The starting design is an 80-residue minibinder aimed at a lipocalin-like domain-containing protein from Flavobacterium. It lays its third helix across a largely nonpolar surface formed by the target's helices and strands, while a long loop and the second helix touch the edges.

Target sequence: MKKLMYLFVALCLTTVASAQKLTEKDIQGTWKLASLEAGGMKIDVVAEKINLSPEQEAKMTPEMKQQMEAGMAQAMEMFKESYAYIDGKNLRQTMGPEEQKGTFVLANKDGKNIITLTKDDGTTEEITVSIVDKKLHLVQSGEGASADFTYTKQ

Starting design: SKEDLKQLYQFLLDAFENGEIALAIGFNSMPKKFQEKMLRKIKEELEAEGVDPDEPVDEPPDYAVLFALFIAQFIRVIFS

In silico complex, binder last:
Amino acid sequence: MKKLMYLFVALCLTTVASAQKLTEKDIQGTWKLASLEAGGMKIDVVAEKINLSPEQEAKMTPEMKQQMEAGMAQAMEMFKESYAYIDGKNLRQTMGPEEQKGTFVLANKDGKNIITLTKDDGTTEEITVSIVDKKLHLVQSGEGASADFTYTKQ
Amino acid sequence: SKEDLKQLYQFLLDAFENGEIALAIGFNSMPKKFQEKMLRKIKEELEAEGVDPDEPVDEPPDYAVLFALFIAQFIRVIFS
């Protein structure tokens, strides 16, 4: 029965997994940065390791690698001091001395949980939110670049 | 330092204009609009401090400092 097989395949395709629906309550708390992926870099705060892309690694001399290891250690101190604070409708993200904050509205749109953050200067940003294995994921985009922040609850 | 930030600016500008990766950092993997915003913000900071962004840097690069500054500037743009 070829028509029944195509119907089954079509049903499987239409059941593409959606992100878990979240409420404001689900995301409340103080969240500590566990990892960040952006610009071809993978920062693992728990392992205290920064991985560059293979392309970047191939272009480094041994002298550059040695100097950059010290820079990576310094950058890791900043990542260790990085949090997301969600309190009611307020979001504040910190990464060392850098900070973003504002008020948000959480909505589920086509199987994605999206925060619309209104920053202190009145501009807005859409942040894709999920909770997977008790970790909060915030995916932020700007100017076509994206950053995927993964947090653990404190 | 201001001189280190100037050196970062010149390396990133060279990477943006010529496609060469002098520091083996992920800058060239970023979208052009993000690269432009990052360059603009660094240039503005240098000019606000009275530093000519295009003045040559005579000292050899300190890649540890440049990498740490690059990360800080990247996060600043993400949060802006």

All structures here are computed, and every verdict on binding comes from a prediction rather than a measurement. Each design modifies the parent, the best sequence so far, and is compared with it.

## Design 1: Along the third helix

What do Y63A, F70I and I78F do together?

Result: Predicted binding is unchanged. Ala63 still touches target Gln67, and position 70 has no steady partner before or after. The larger Phe78 adds target Gln140, Ser141 and Ser146 to its contacts with Ala147 and Phe149, without net benefit. The parent stays.

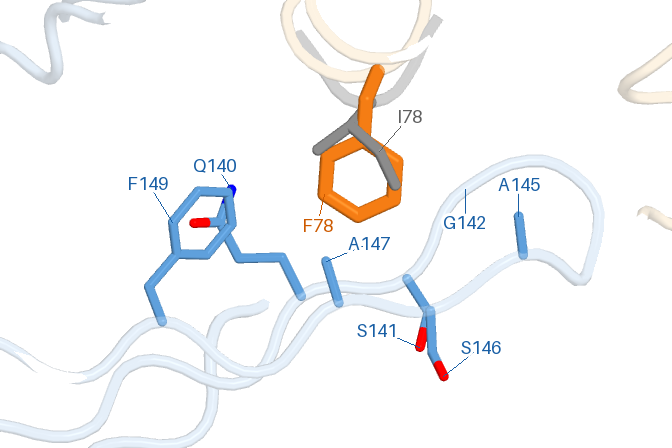
I78F near target Gln140, Ala147 and Phe149, with the old side chain gray, the new one orange and target residues blue. The close-ups each come from a single predicted structure, whose polar contacts are dashed; the discussion ignores those that don't recur across predictions.

## Design 2: Positions 31 and 75

How do P31G in the loop and I75Y in the third helix fare?

Result: The pair is expected to hurt and is dropped. Pro31 rests against target Gly144 and Ala145, whereas glycine only grazes Gly144. Tyr75 keeps target Met95 but trades Glu98 for target Phe79 and Phe149. Either change could be responsible.

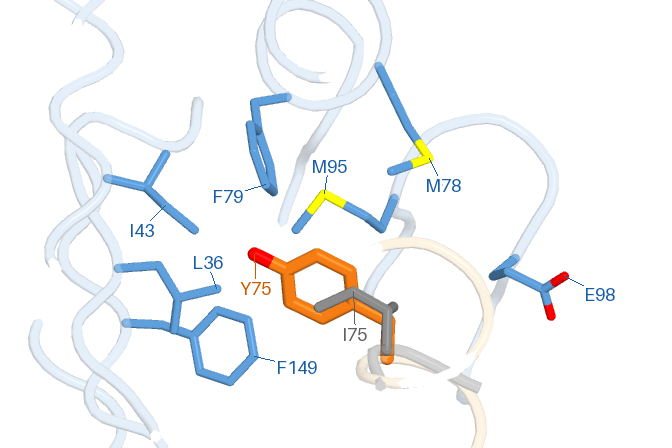
I75Y among target Phe79, Met95, Glu98 and Phe149.

## Design 3: Histidine at 67

What happens with F67H, a smaller, more polar ring in the third helix?

Result: The design ties with the parent in the prediction and is set aside. Histidine keeps target Met68 and Gly71 but loses Ile50 and Met72, suggesting that those two contacts are dispensable here.

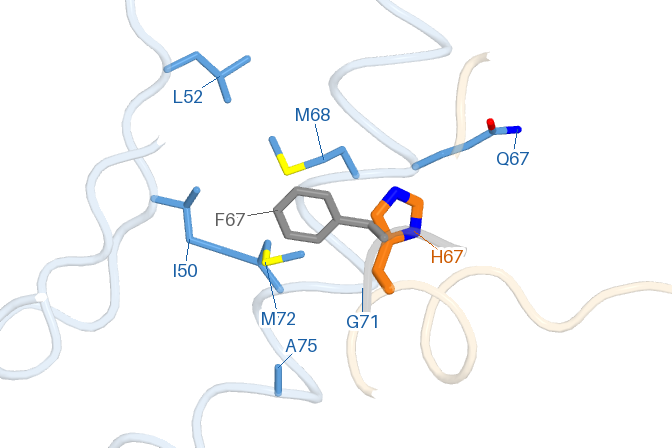
F67H beside target Ile50, Met68, Gly71 and Met72.

## Design 4: The second helix

What does removing a ring with F34A do?

Result: Predicted binding holds level, so the parent remains. Phe34 lies against target Glu143 and Ala145, which alanine hardly reaches. Binder Ile78 picks up Ala145, perhaps compensating.

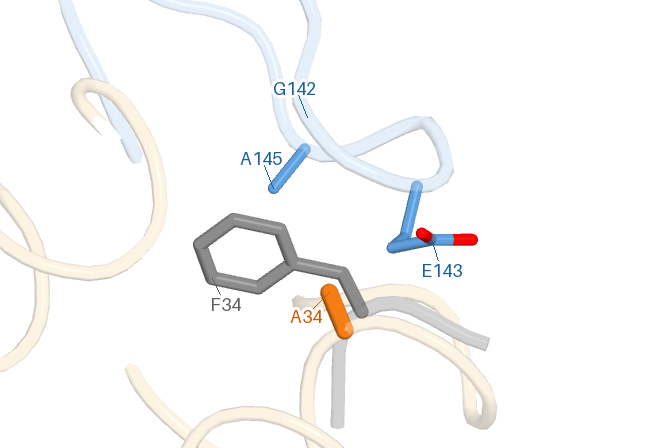
F34A next to target Gly142, Glu143 and Ala145.

## Design 5: Branched side chains

How does the third helix take A68T and I78V?

Result: The prediction shows no real difference, and neither is kept. Thr68 retains target Gln74, and Val78 retains target Ala147 and Phe149. Together with design 1, this suggests that position 78 accepts nonpolar side chains of various sizes.

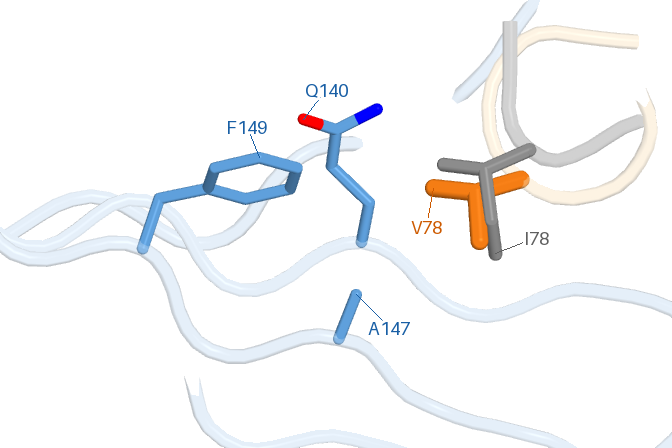
I78V near target Gln140, Ala147 and Phe149.

## Design 6: Isoleucine at 31

What does P31I do in the loop?

Result: It is predicted to destabilize the complex and is discarded. Like glycine, isoleucine loses target Ala145 and only brushes Gly144. Since both flexible and bulky replacements lose this fit, proline's rigid ring may be what shapes the loop.

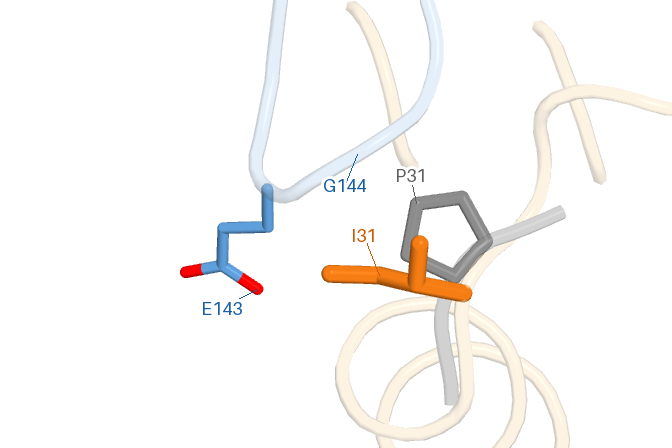
P31I near target Glu143 and Gly144, with the old binder overlaid on the new pose.

## Design 7: Positions 25 and 72

What comes of I25Y in the loop with A72K in the third helix?

Result: Predicted binding is improved, making this the new parent. Ile25 only skims target Gln56, while Tyr25 forms a backbone hydrogen bond with it and reaches target Met68. Binder Leu23 also gains target Met64. Lys72, like the alanine before it, hardly meets target Glu98. The contacts point toward tyrosine, though neither change is tested alone.

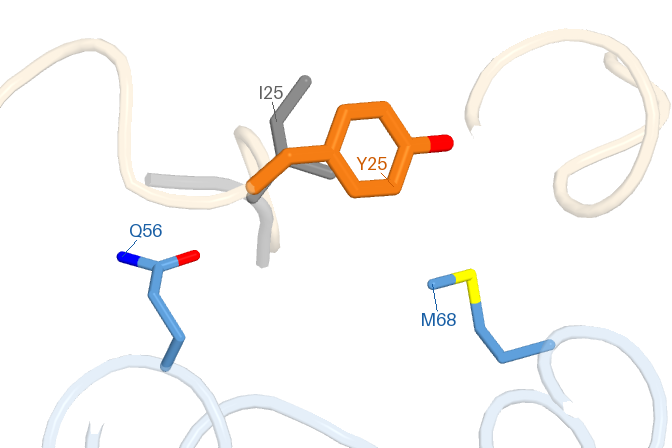
I25Y with target Gln56 and Met68.

## Design 8: Smaller side chains

What about I21T in the loop, with F67L and I71V in the third helix?

Result: This design comes out behind in the prediction and goes no further. Thr21 loses a faint contact with target Lys59. Leu67 gives up target Met41 and Ile50, and Val71 also loses Met41. Binder Tyr25 loses its hydrogen bond too. Thinner nonpolar packing is a plausible cause, but the changes cannot be separated.

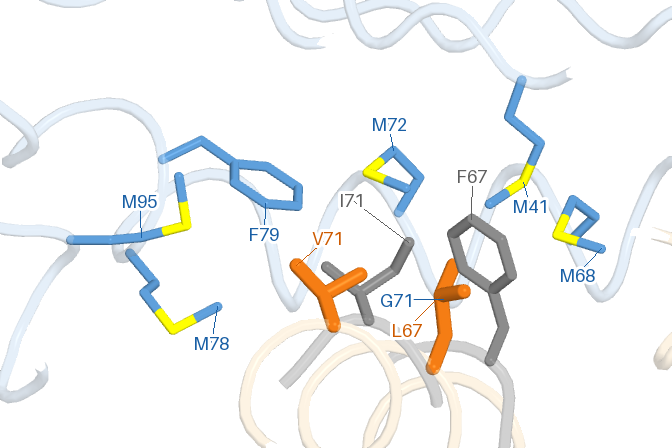
F67L and I71V near target Met41, Met68, Met72 and Phe79.

## Design 9: Histidine at 79

How does F79H fare at the end of the third helix?

Result: Predicted binding is sharply reduced, and the parent stands. The binder's Phe79 spreads across target Gln93, Met95, Glu98, Glu99 and Gln100. Histidine keeps only Gln100, and a new backbone hydrogen bond to target Lys119 does not make up the loss. This site appears to need a broad, hydrophobic ring.

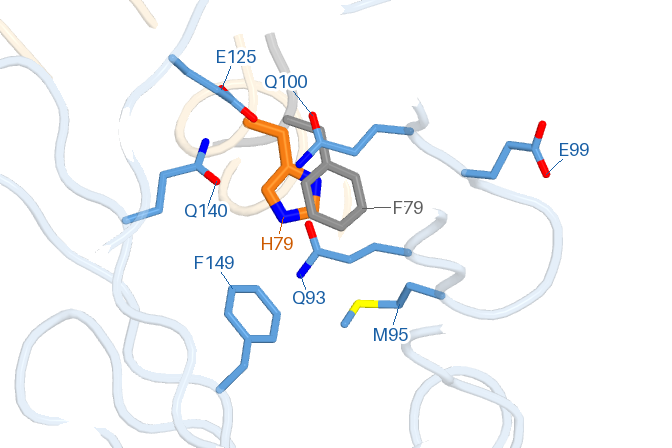
F79H among target Gln93, Met95, Glu99 and Gln100.

## Design 10: Positions 24 and 63

What follows from A24R in the loop and Y63F in the third helix?

Result: The combination is expected to hurt binding and is not kept. Arg24 loses alanine's backbone hydrogen bond to target Gln56, and Phe63 keeps target Gln67 but loses Met64. The binder shifts, and its Leu23 and Tyr25 lose contacts as well. A long, charged arginine may fit this loop poorly, though it is not tested alone.

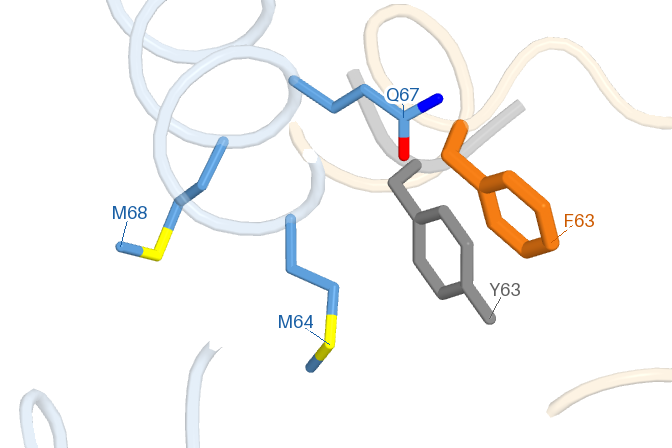
Y63F beside target Met64, Gln67 and Met68.

## Design 11: Glutamine at 30

What does the polar change M30Q do in the loop?

Result: It comes out ahead in the prediction and joins the parent. Methionine only grazes target Gly39, and glutamine just brushes Gly39 and Ala145. Elsewhere, binder Tyr25 moves from target Met68 to Met41, and binder Tyr63 takes up Met68. The contacts offer no clear explanation for the gain.

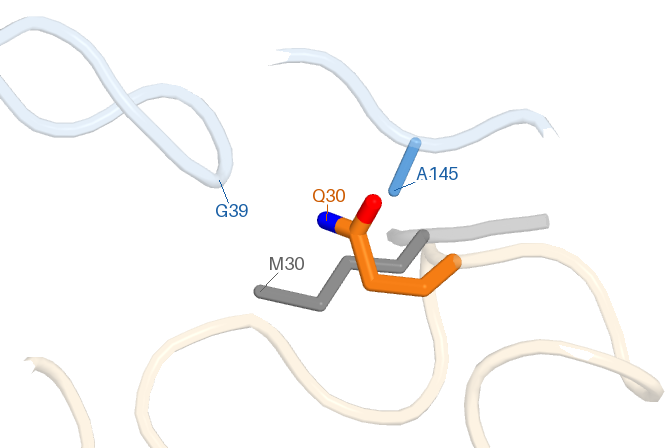
M30Q near target Gly39 and Ala145.

## Design 12: Positions 23 and 79

How do L23V in the loop and F79Y at the helix end perform?

Result: They are predicted to destabilize the complex severely, and both are dropped. Val23 keeps target Met64 but loses Gln56 and Met60. Tyr79 gains target Gln140 but leaves Gln93, Glu98, Glu99 and Phe149. The resemblance to histidine suggests that its hydroxyl suits the site poorly, although valine may share the blame.

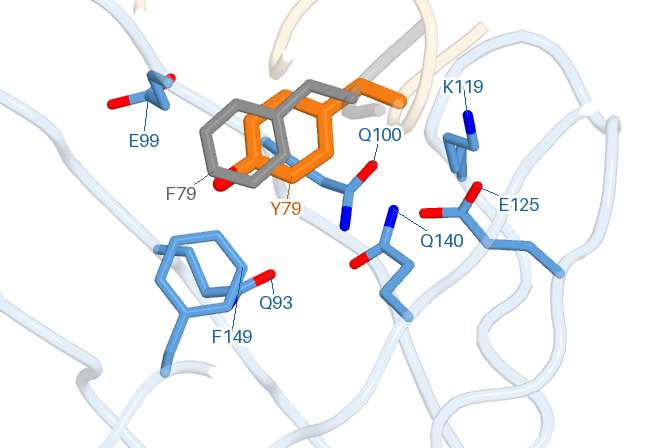
F79Y among target Gln93, Gln100, Gln140 and Phe149.

## Design 13: Lysine at 76

What does R76K, which preserves the charge, do in the third helix?

Result: Predicted binding is reduced, so arginine stays. Both side chains touch target Glu98, leaving no obvious local cause. Farther away, binder Phe34 loses its contact with target Glu143 and binder Lys37 its salt bridge there, which may contribute.

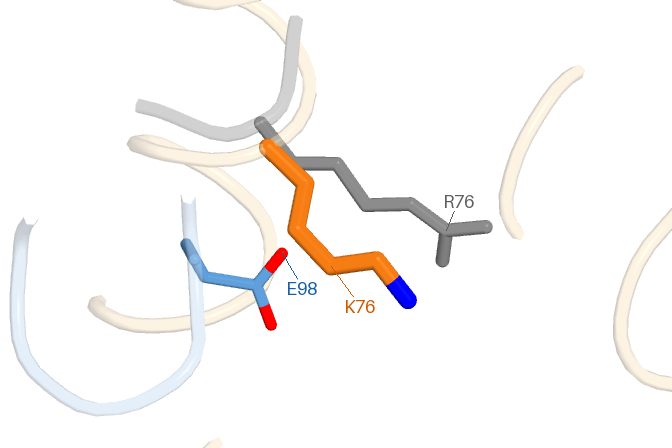
R76K beside target Glu98.

## Design 14: Loop and helix end

What happens when I21E in the loop accompanies R76K and F79W?

Result: The trio is predicted to stabilize the complex and becomes the parent. Trp79 keeps phenylalanine's contacts and adds target Thr94 and Met95, consistent with a site that favors a broad ring. Lys76 now forms a salt bridge with target Glu98. Glu21 remains marginal, but its neighbor Glu20 gains a salt bridge to target Lys59 and a hydrogen bond to Gln56. No single change can claim the gain.

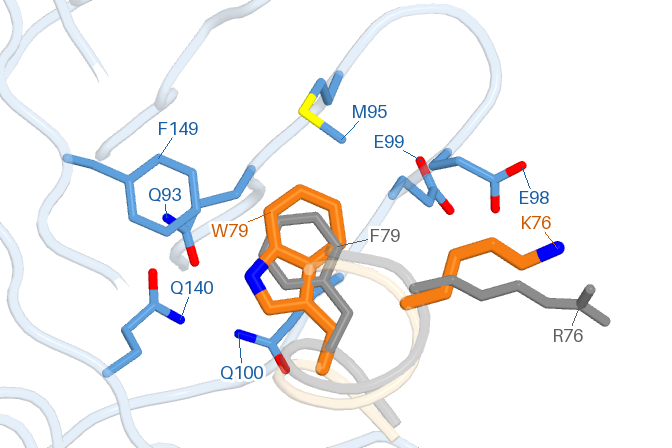
F79W and R76K with target Gln93, Met95, Glu98 and Phe149.

## Design 15: Arginine at 76

What does restoring arginine with K76R do now?

Result: Predicted binding is unchanged, and lysine is retained. Arginine makes the same salt bridge to target Glu98, although binder Glu20 loses its bonds to target Gln56 and Lys59. Lysine therefore seems unlikely to explain the previous gain.

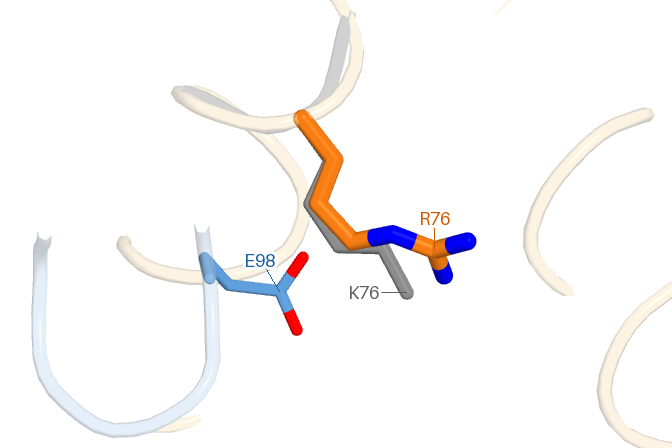
K76R next to target Glu98.

## Design 16: Positions 71, 72 and 79

How does the third helix respond to I71L, K72R and W79F?

Result: The design falls behind the parent in the prediction and is rejected. Leu71 trades target Ile43 for Met41, Arg72 keeps the salt bridge to target Glu98, and the binder's Phe79 loses target Thr94. Binder Glu20 also loses its bonds. The smaller ring may cost something, but its effect is not isolated.

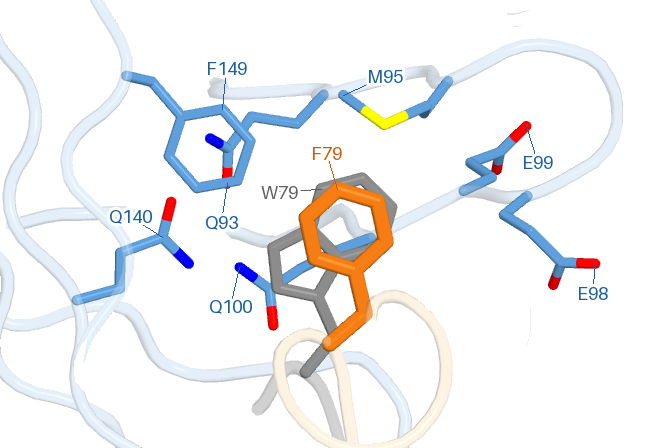
W79F among target Gln93, Met95, Gln100 and Phe149.

## What this target wants

Design 14 is the best overall, with a confidently modelled interface and predicted binding far better than the start. It carries I21E, I25Y, M30Q, A72K, R76K and F79W.

Final design: SKEDLKQLYQFLLDAFENGEEALAYGFNSQPKKFQEKMLRKIKEELEAEGVDPDEPVDEPPDYAVLFALFIKQFIKVIWS

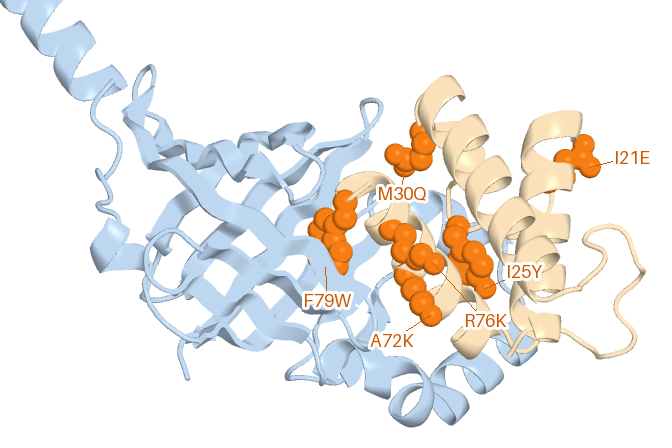
The final complex, with the target pale blue, the binder pale orange and side chains that differ from the start as orange spheres.

The predictions favor a nonpolar helix face ending in a broad aromatic ring. Binder position 79 appears most sensitive: the best design has tryptophan lying across target Gln93, Met95 and Phe149, while designs with histidine or tyrosine fare much worse. Binder Phe67, Ile71 and Ile75 cover nonpolar target residues including Ile43, Ile50 and Met95, and shrinking 67 and 71 together looks risky. Positive side chains at binder positions 72 and 76 complement target Glu98, with the choice of lysine or arginine at 76 depending on the surrounding sequence.

In the binder's loop, the predictions favor Pro31 against target Gly144 and Ala145, and glutamine over methionine at 30. The best design also holds Leu23, Ala24 and Tyr25 near target Gln56, and designs with valine at 23 or arginine at 24 fall behind, though always alongside another change. Binder positions 34 and 78 look more forgiving, and extra contacts alone do not guarantee better predicted binding.